# Shaping a minibinder against a Microbacterium SnoaL-like protein

The surface this binder covers lies on a SnoaL-like protein from an unclassified Microbacterium, where a helix runs beside several strands. Aromatic and aliphatic side chains line the patch, with charged residues at its edges. The binder is a helical miniprotein of 64 residues.

Target sequence, possibly one domain of the protein: MSESLSRDAGHAILRLEYELLVRDFLDLLDEGCWRELRAFLHDDVAFVTSPHRRVEGRERVVSAVAEIREAFEVFRVRIVDIGFGSGSVFAQLGLSLGRSGDQRVEVLSFARFRMRDMQIVEWTQTYA

Starting binder sequence: MSKKKKKIKKKKGKKKPKIILLLEVLEVVLEIFRARASDDDDDDIDDALDVLEIIIDILIAALR

The two are predicted to dock like this:
């Protein structure tokens, strides 16, 4: 009884910690804080946007994401919903994109984060 | 009576098509790609193509 309850409490705390970590990561992504964002990524991180497209490695992922944001003068990331399931963190994101003027385009997207050693080791991103 | 003139100017000034934003983004992407292609590093070109393909996916989603 006590070992099972202790193990369940440990898993619940870990799930909460993973969700909070991903929230912090997404806030840094929204702000473009690339230096701090590196700490959340495992050395072996993979950024996956399709079955055939992966960017691998912490520095290459940060560089790719920074270049994607640079292509838009405005690129804001908003968490619509976030949760934990099947050992991963899932997030529904609202993206607000702009280049010139006041016009903004809204894009719905979803992300899945697999964690290892309190760092993101796989980041799957889709755009709807 | 000239109310039609006012409505035409107001209607014309309100619409900026999404396609203009998307074309402007594509121009930036092409500049980034060209700058990295001049580096003579095949890995830089592959990375630039990955970024380009992702930006295109975002743009397609934005058009829906």
């Amino acid at each position: 009884m006590s070992e099972s309850l202790s193990r369940d409490a440990g898993h619940a705390i870990l799930r909460l910690e993973y969700e909070l970590l991903v929230r912090d990561f997404l806030d840094l992504l929204d702000e473009g804080c690339w230096r701090e964002l590196r700490a959340f990524l495992h050395d072996d991180v993979a950024f996956v946007t399709s079955p055939h497209r992966r960017v691998e490695g912490r520095e290459r992922v940060v560089s790719a994401v920074a270049e994607i944001r640079e292509a838009f003068e405005v690129f804001r990331v908003r968490i619509v919903d976030i949760g934990f399931g099947s050992g991963s963190v899932f997030a529904q994101l609202g993206l607000s994109l702009g280049r010139s003027g006041d016009q903004r385009v809204e894009v719905l997207s979803f992300a899945r984060f697999r964690m290892r050693d309190m760092q993101i080791v796989e980041w799957t991103q889709t755009y709807a | 009576m000239s109310k039609k003139k006012k409505k035409i100017k107001k209607k014309k000034g309100k619409k900026k098509p999404k396609i203009i934003l998307l074309l402007e983004v594509l121009e930036v992407v092409l500049e980034i790609f060209r700058a990295r292609a001049s580096d003579d590093d095949d890995d830089d070109i592959d990375d630039a193509l990955d970024v380009l393909e992702i930006i295109i996916d975002i743009l397609i989603a934005a058009l829906r």

Every structure and binding effect described here is predicted by computation, not measured.

At the start, the binder's third helix lays V51, I54, I55, I58 and L59 across a target patch that includes I68, F72, F75 and Y127. Binder D47 pairs with target R60, and binder E53 and D57 with target R53. The second helix adds contacts around target R99 and V105. Each variant makes one binder mutation in the running best and is compared with it.

## E53W

E53W leaves predicted binding about the same. The glutamate in the third helix lies against target R53 and forms a salt bridge with it; tryptophan keeps the contact without the charge pairing. Nearby, binder I54 trades target Y127 for F47. The salt bridge seems replaceable, but the starting design remains the running best.

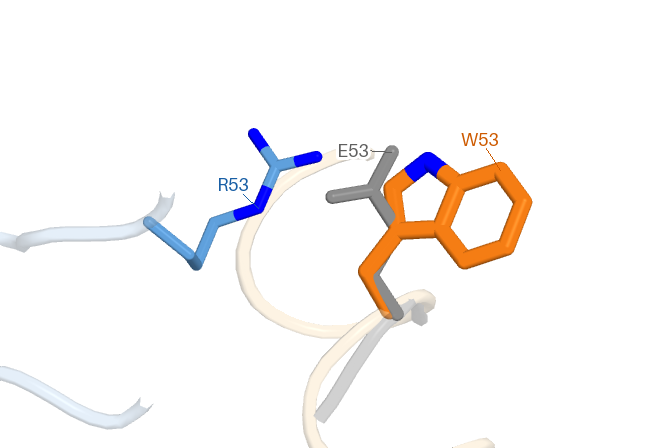
E53W beside target R53, with the old side chain in gray, the new one in orange and target residues in blue. Dashes in these pictures mark polar contacts in a single prediction; the text goes by what most predictions agree on, which may be fewer bonds.

## I58F

Predicted binding is far weaker with I58F. The isoleucine, also in the third helix, rests against target F75 and Y127, whereas the phenylalanine variant cannot be placed reliably on the target. A large, rigid ring may not fit this space, even though it is hydrophobic. The mutation is dropped.

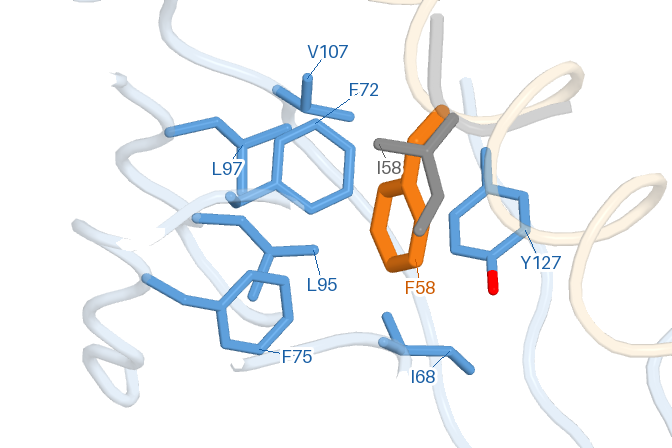
I58F among target I68, F72, F75, L95, L97, V107 and Y127.

## I58E

The calculation strongly disfavors I58E. Again no trustworthy binding arrangement emerges to replace isoleucine's contacts with target F75 and Y127. Burying a carboxylate among nonpolar groups costs it its surrounding water. Together, the two variants suggest that this site selects for both shape and hydrophobicity, and I58 stays.

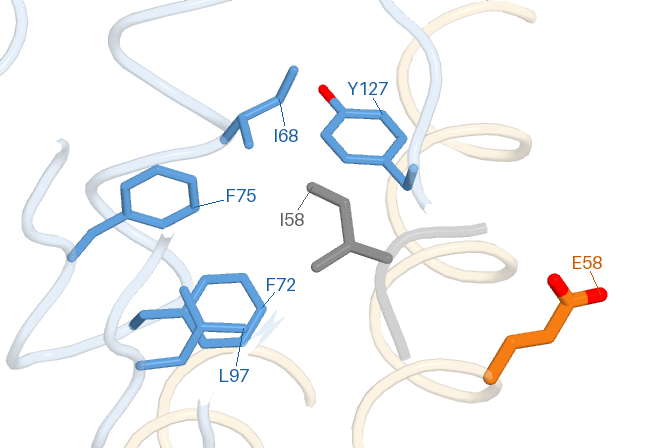
I58E, laid onto the earlier design's pose, with target I68, F72, F75, L97 and Y127.

## E53L

E53L is predicted to boost binding. Like tryptophan, leucine gives up the salt bridge but still lies against target R53. Binder E31 now pairs with that arginine, binder R34 hydrogen-bonds to the backbone of target H52, and binder D43 meets target R60. Binder K18 loses target V105, and binder L21 loses G98 and R99.

Removing the charge is unlikely to be the whole reason, since tryptophan does that too. The smaller, helix-friendly leucine may suit the arginine's hydrocarbon stem while letting neighbors settle. This variant becomes the running best.

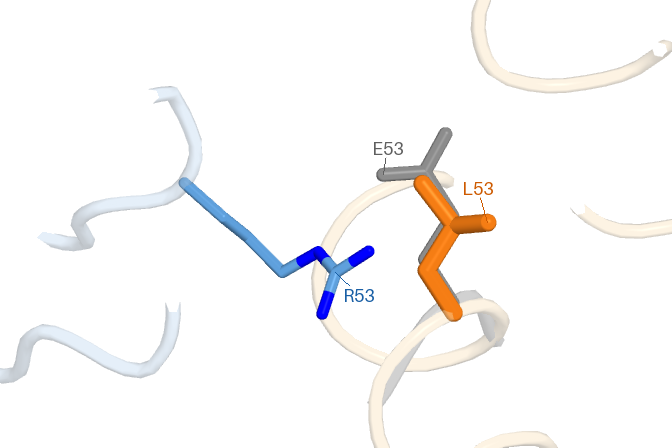
E53L next to target R53.

## D50F

With D50F, the modelled interaction gets stronger. The aspartate in the third helix touches only target R53, while phenylalanine also reaches F47, R54, V55 and A64. The ring probably fills a largely nonpolar space that the short, charged side chain leaves open.

Around it, binder R34 moves its hydrogen bond to the backbone of target R54, binder D46 pairs with target R60, and binder V51 meets target E67. Binder I54 loses target R53. F50 is carried forward with L53.

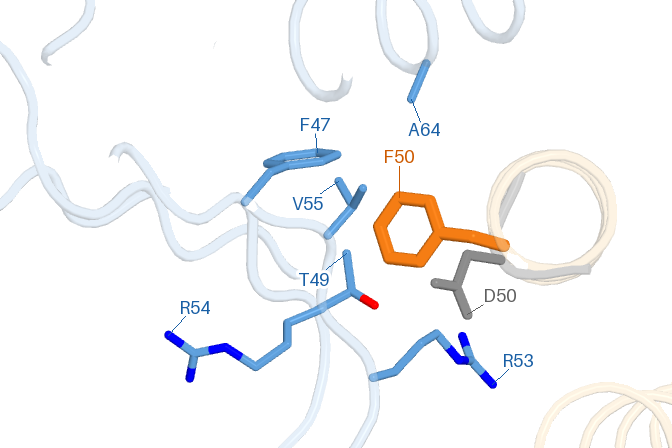
D50F with target F47, T49, R53, R54, V55 and A64.

## A62L

A62L is expected to hurt binding. Near the end of the third helix, alanine only grazes target L97, V105 and V107, and leucine presses against them. However, binder I58 loses target F75, and binder A61 shifts from target Y127 to V107. The extra bulk may lever the helix away from its aromatic partners, so a local gain can cost more next door. A62 is retained.

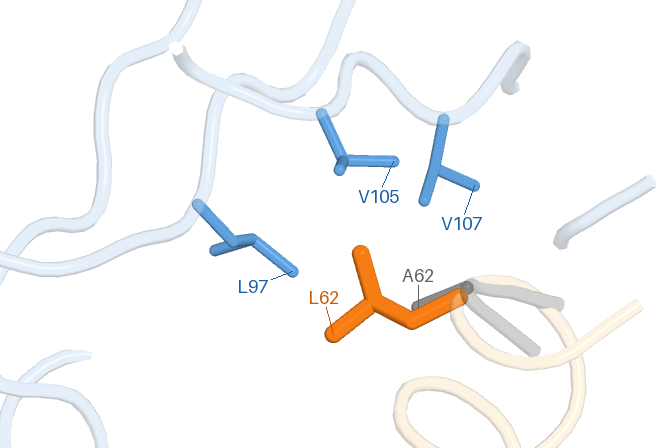
A62L facing target L97, V105 and V107.

## A48M

A48M makes no appreciable difference to predicted binding. Although position 48 is in the third helix, neither side chain keeps hold of the target, so the added hydrophobic surface has no partner there. Binder I54 regains target R53, but the running best is unchanged.

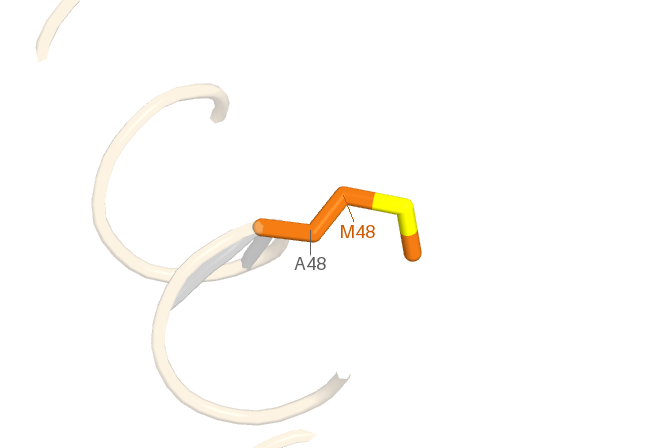
A48M, with no target residue near enough to draw.

## K11E

The calculation is indifferent to K11E. In the first helix, neither lysine nor glutamate makes lasting contact with the target, which probably explains why a charge reversal matters so little. Binder I54 again picks up target R53. The mutation is not kept.

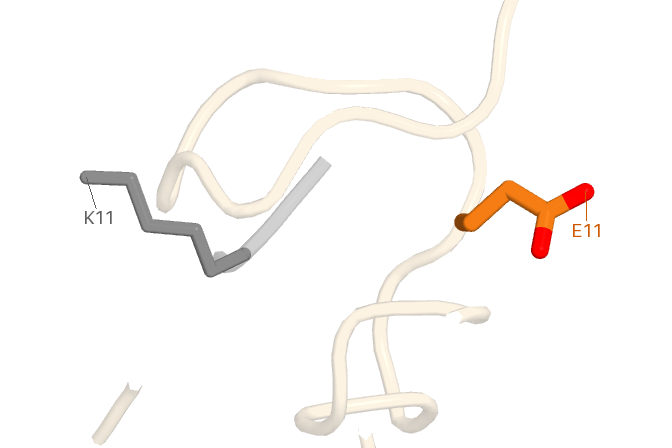
K11E, with the old binder laid onto the new pose and no target residue within drawing range.

## R64K

Predicted binding holds steady with R64K. The binder's last residue, in a loop, hydrogen-bonds to the backbone of target A128 as arginine and only brushes that residue as lysine. A bond between chain ends, which are often mobile, may be worth little. R64 stays.

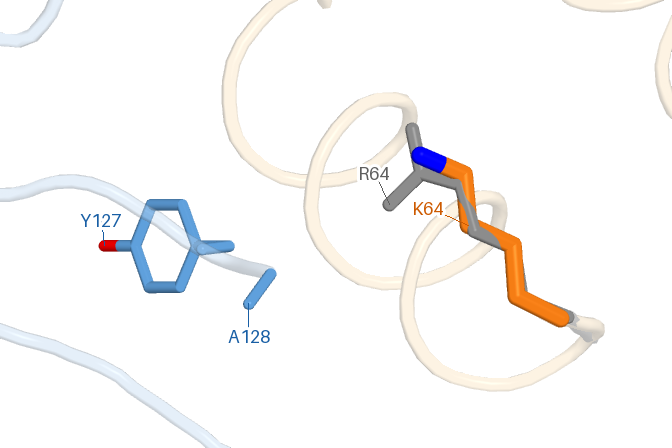
R64K near target Y127 and A128.

## E27I

E27I is expected neither to help nor to hurt. The glutamate in the second helix forms a salt bridge with target R53, which isoleucine scarcely reaches. Other acidic binder residues lie near that arginine, so this pairing may be redundant. The running best keeps E27.

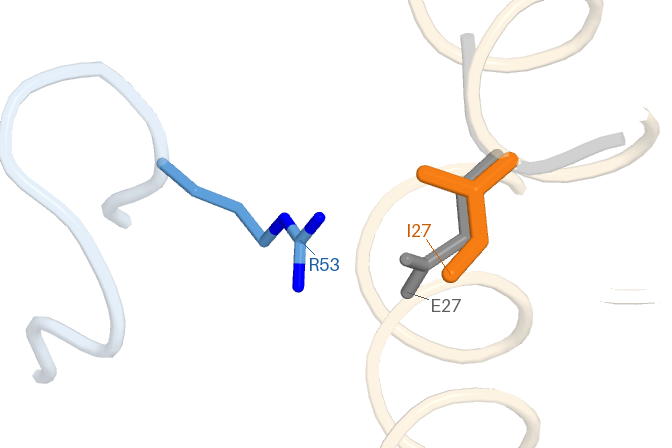
E27I alongside target R53.

## R34D

R34D is predicted to diminish binding. The arginine in the second helix donates a hydrogen bond to the backbone of target R54, while the shorter aspartate makes no persistent contact. The salt bridges from binder E31 to target R53 and binder D46 to target R60 disappear, as does binder I58's contact with target F75.

Binder K15, K18 and L21 gain target Q103, V105 and G98, respectively, apparently without making up the loss. These scattered changes suggest that R34 helps set the binder's position, and it is retained.

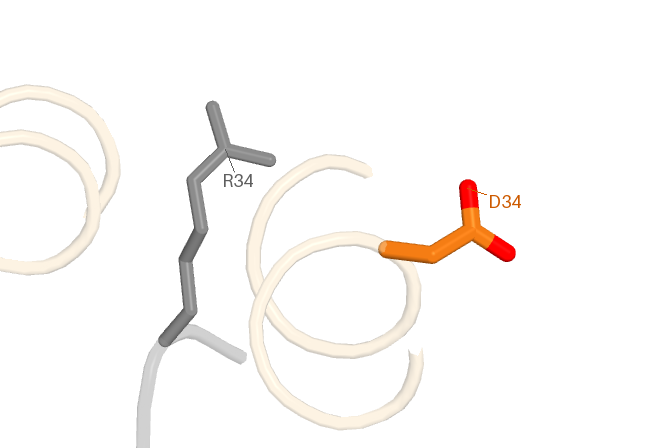
R34D, with the old binder laid onto the new pose and no target residue close enough to show.

## D46S

The calculation favors D46S. The aspartate in the third helix forms a salt bridge with target R60, whereas serine has no regular partner on the target. Binder R34 switches its backbone hydrogen bond from target R54 to H52 and lies against target R53, despite their like charges.

These contacts do not readily explain the gain. One possibility is that serine eases repulsion in a very acidic stretch of the binder. S46 joins the running best.

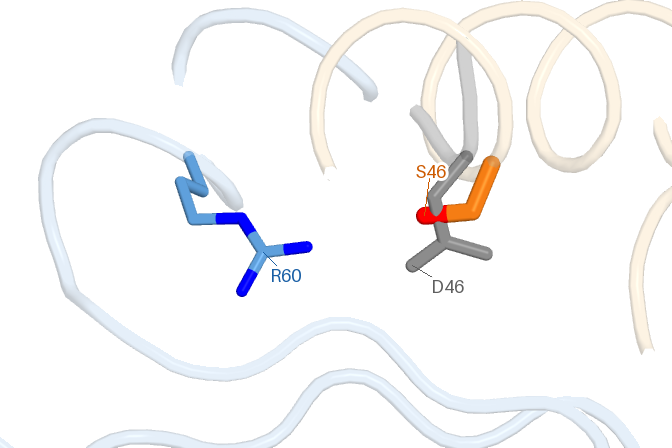
D46S near target R60.

## I54T

Predicted binding is stronger with I54T. In the middle of the third helix, isoleucine touches target T49, R53, I68 and Y127. Threonine keeps only I68 and Y127, and binder F50 takes over the contact with T49.

Threonine is branched like isoleucine but smaller and more polar, so it may give the neighboring ring room to settle. If so, the benefit could depend on F50 already being present. T54 is carried forward.

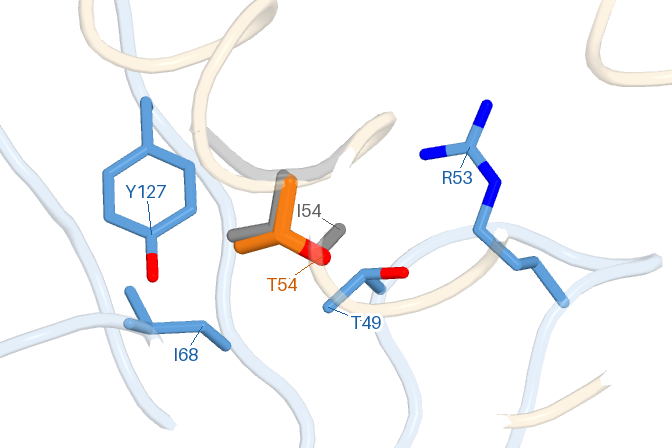
I54T with target T49, R53, I68 and Y127.

## S2N

S2N has essentially no effect on the modelled interaction. This swap of small polar residues at the start of the first helix engages the target neither before nor after. It is not adopted.

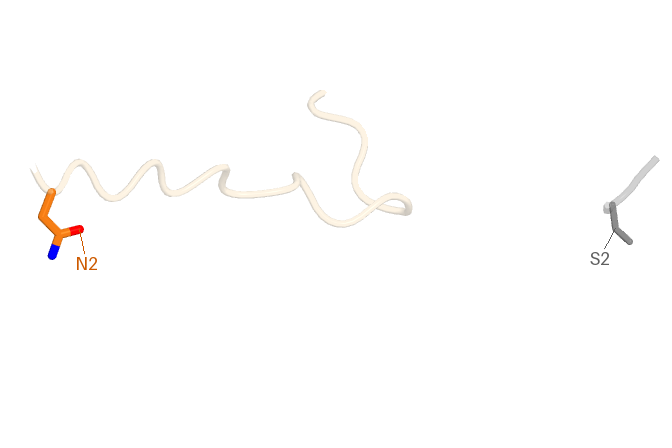
S2N, with the old binder laid onto the new pose and no target residue near enough to appear.

## A48M with S46 and T54

Tried on the updated running best, A48M again leaves predicted binding about level. Methionine, like alanine, finds no stable partner on the target, so the intervening mutations do not appear to have opened a site for it. A48 stays.

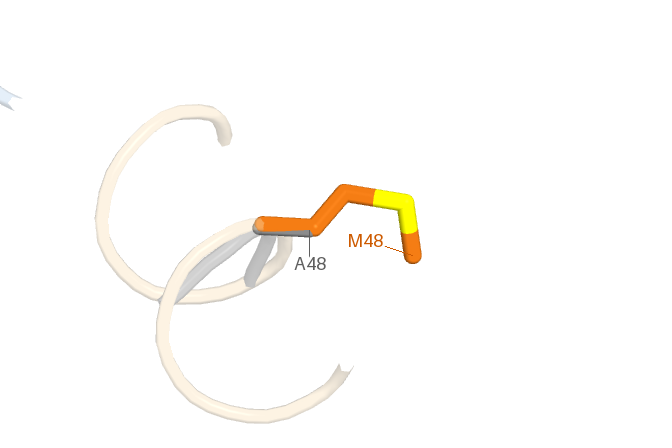
A48M, with no target residue in drawing range.

## D43S

D43S barely changes predicted binding. The aspartate in the third helix lies against target R60 and forms a salt bridge, while serine only skims it. Binder D47 also pairs with R60 and may suffice alone. The mutation is not kept.

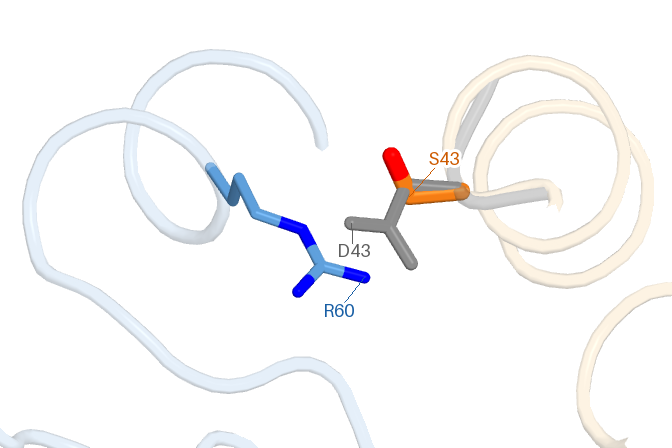
D43S beside target R60.

## The final design

The best design combines D46S, D50F, E53L and I54T. Its predicted binding is much stronger than the starting design's, and its interface is modelled with confidence.

Final binder sequence: MSKKKKKIKKKKGKKKPKIILLLEVLEVVLEIFRARASDDDDDDISDALFVLLTIIDILIAALR

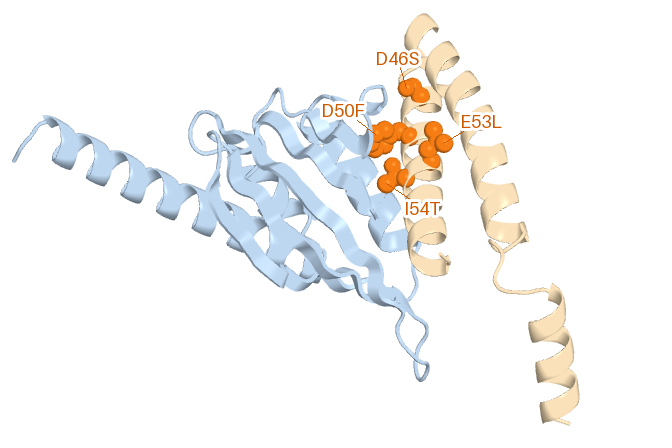
The final complex, with the target in pale blue, the binder in pale orange and side chains that differ from the start as orange spheres.

## What this target wants

The predictions favor a binder whose third helix carries a closely fitted, mostly nonpolar face. Phenylalanine suits position 50, against target F47, T49, V55 and A64, with a compact threonine at 54 and leucine at 53 beside target R53. Isoleucine suits position 58, among target F72, F75, L97 and Y127. Binder V51, I55, L59 and A61 complete this face, though they are not varied here.

At the rim, the calculation prefers arginine to aspartate at binder position 34, and serine to aspartate at 46. Binder E31 and D57 pair with target R53, and binder D43 and D47 with target R60, but the individual salt bridges tested appear dispensable.

The predictions argue against a bulky ring or negative charge at binder position 58, and against enlarging A62 to leucine. They give little reason to alter positions that do not reach the target.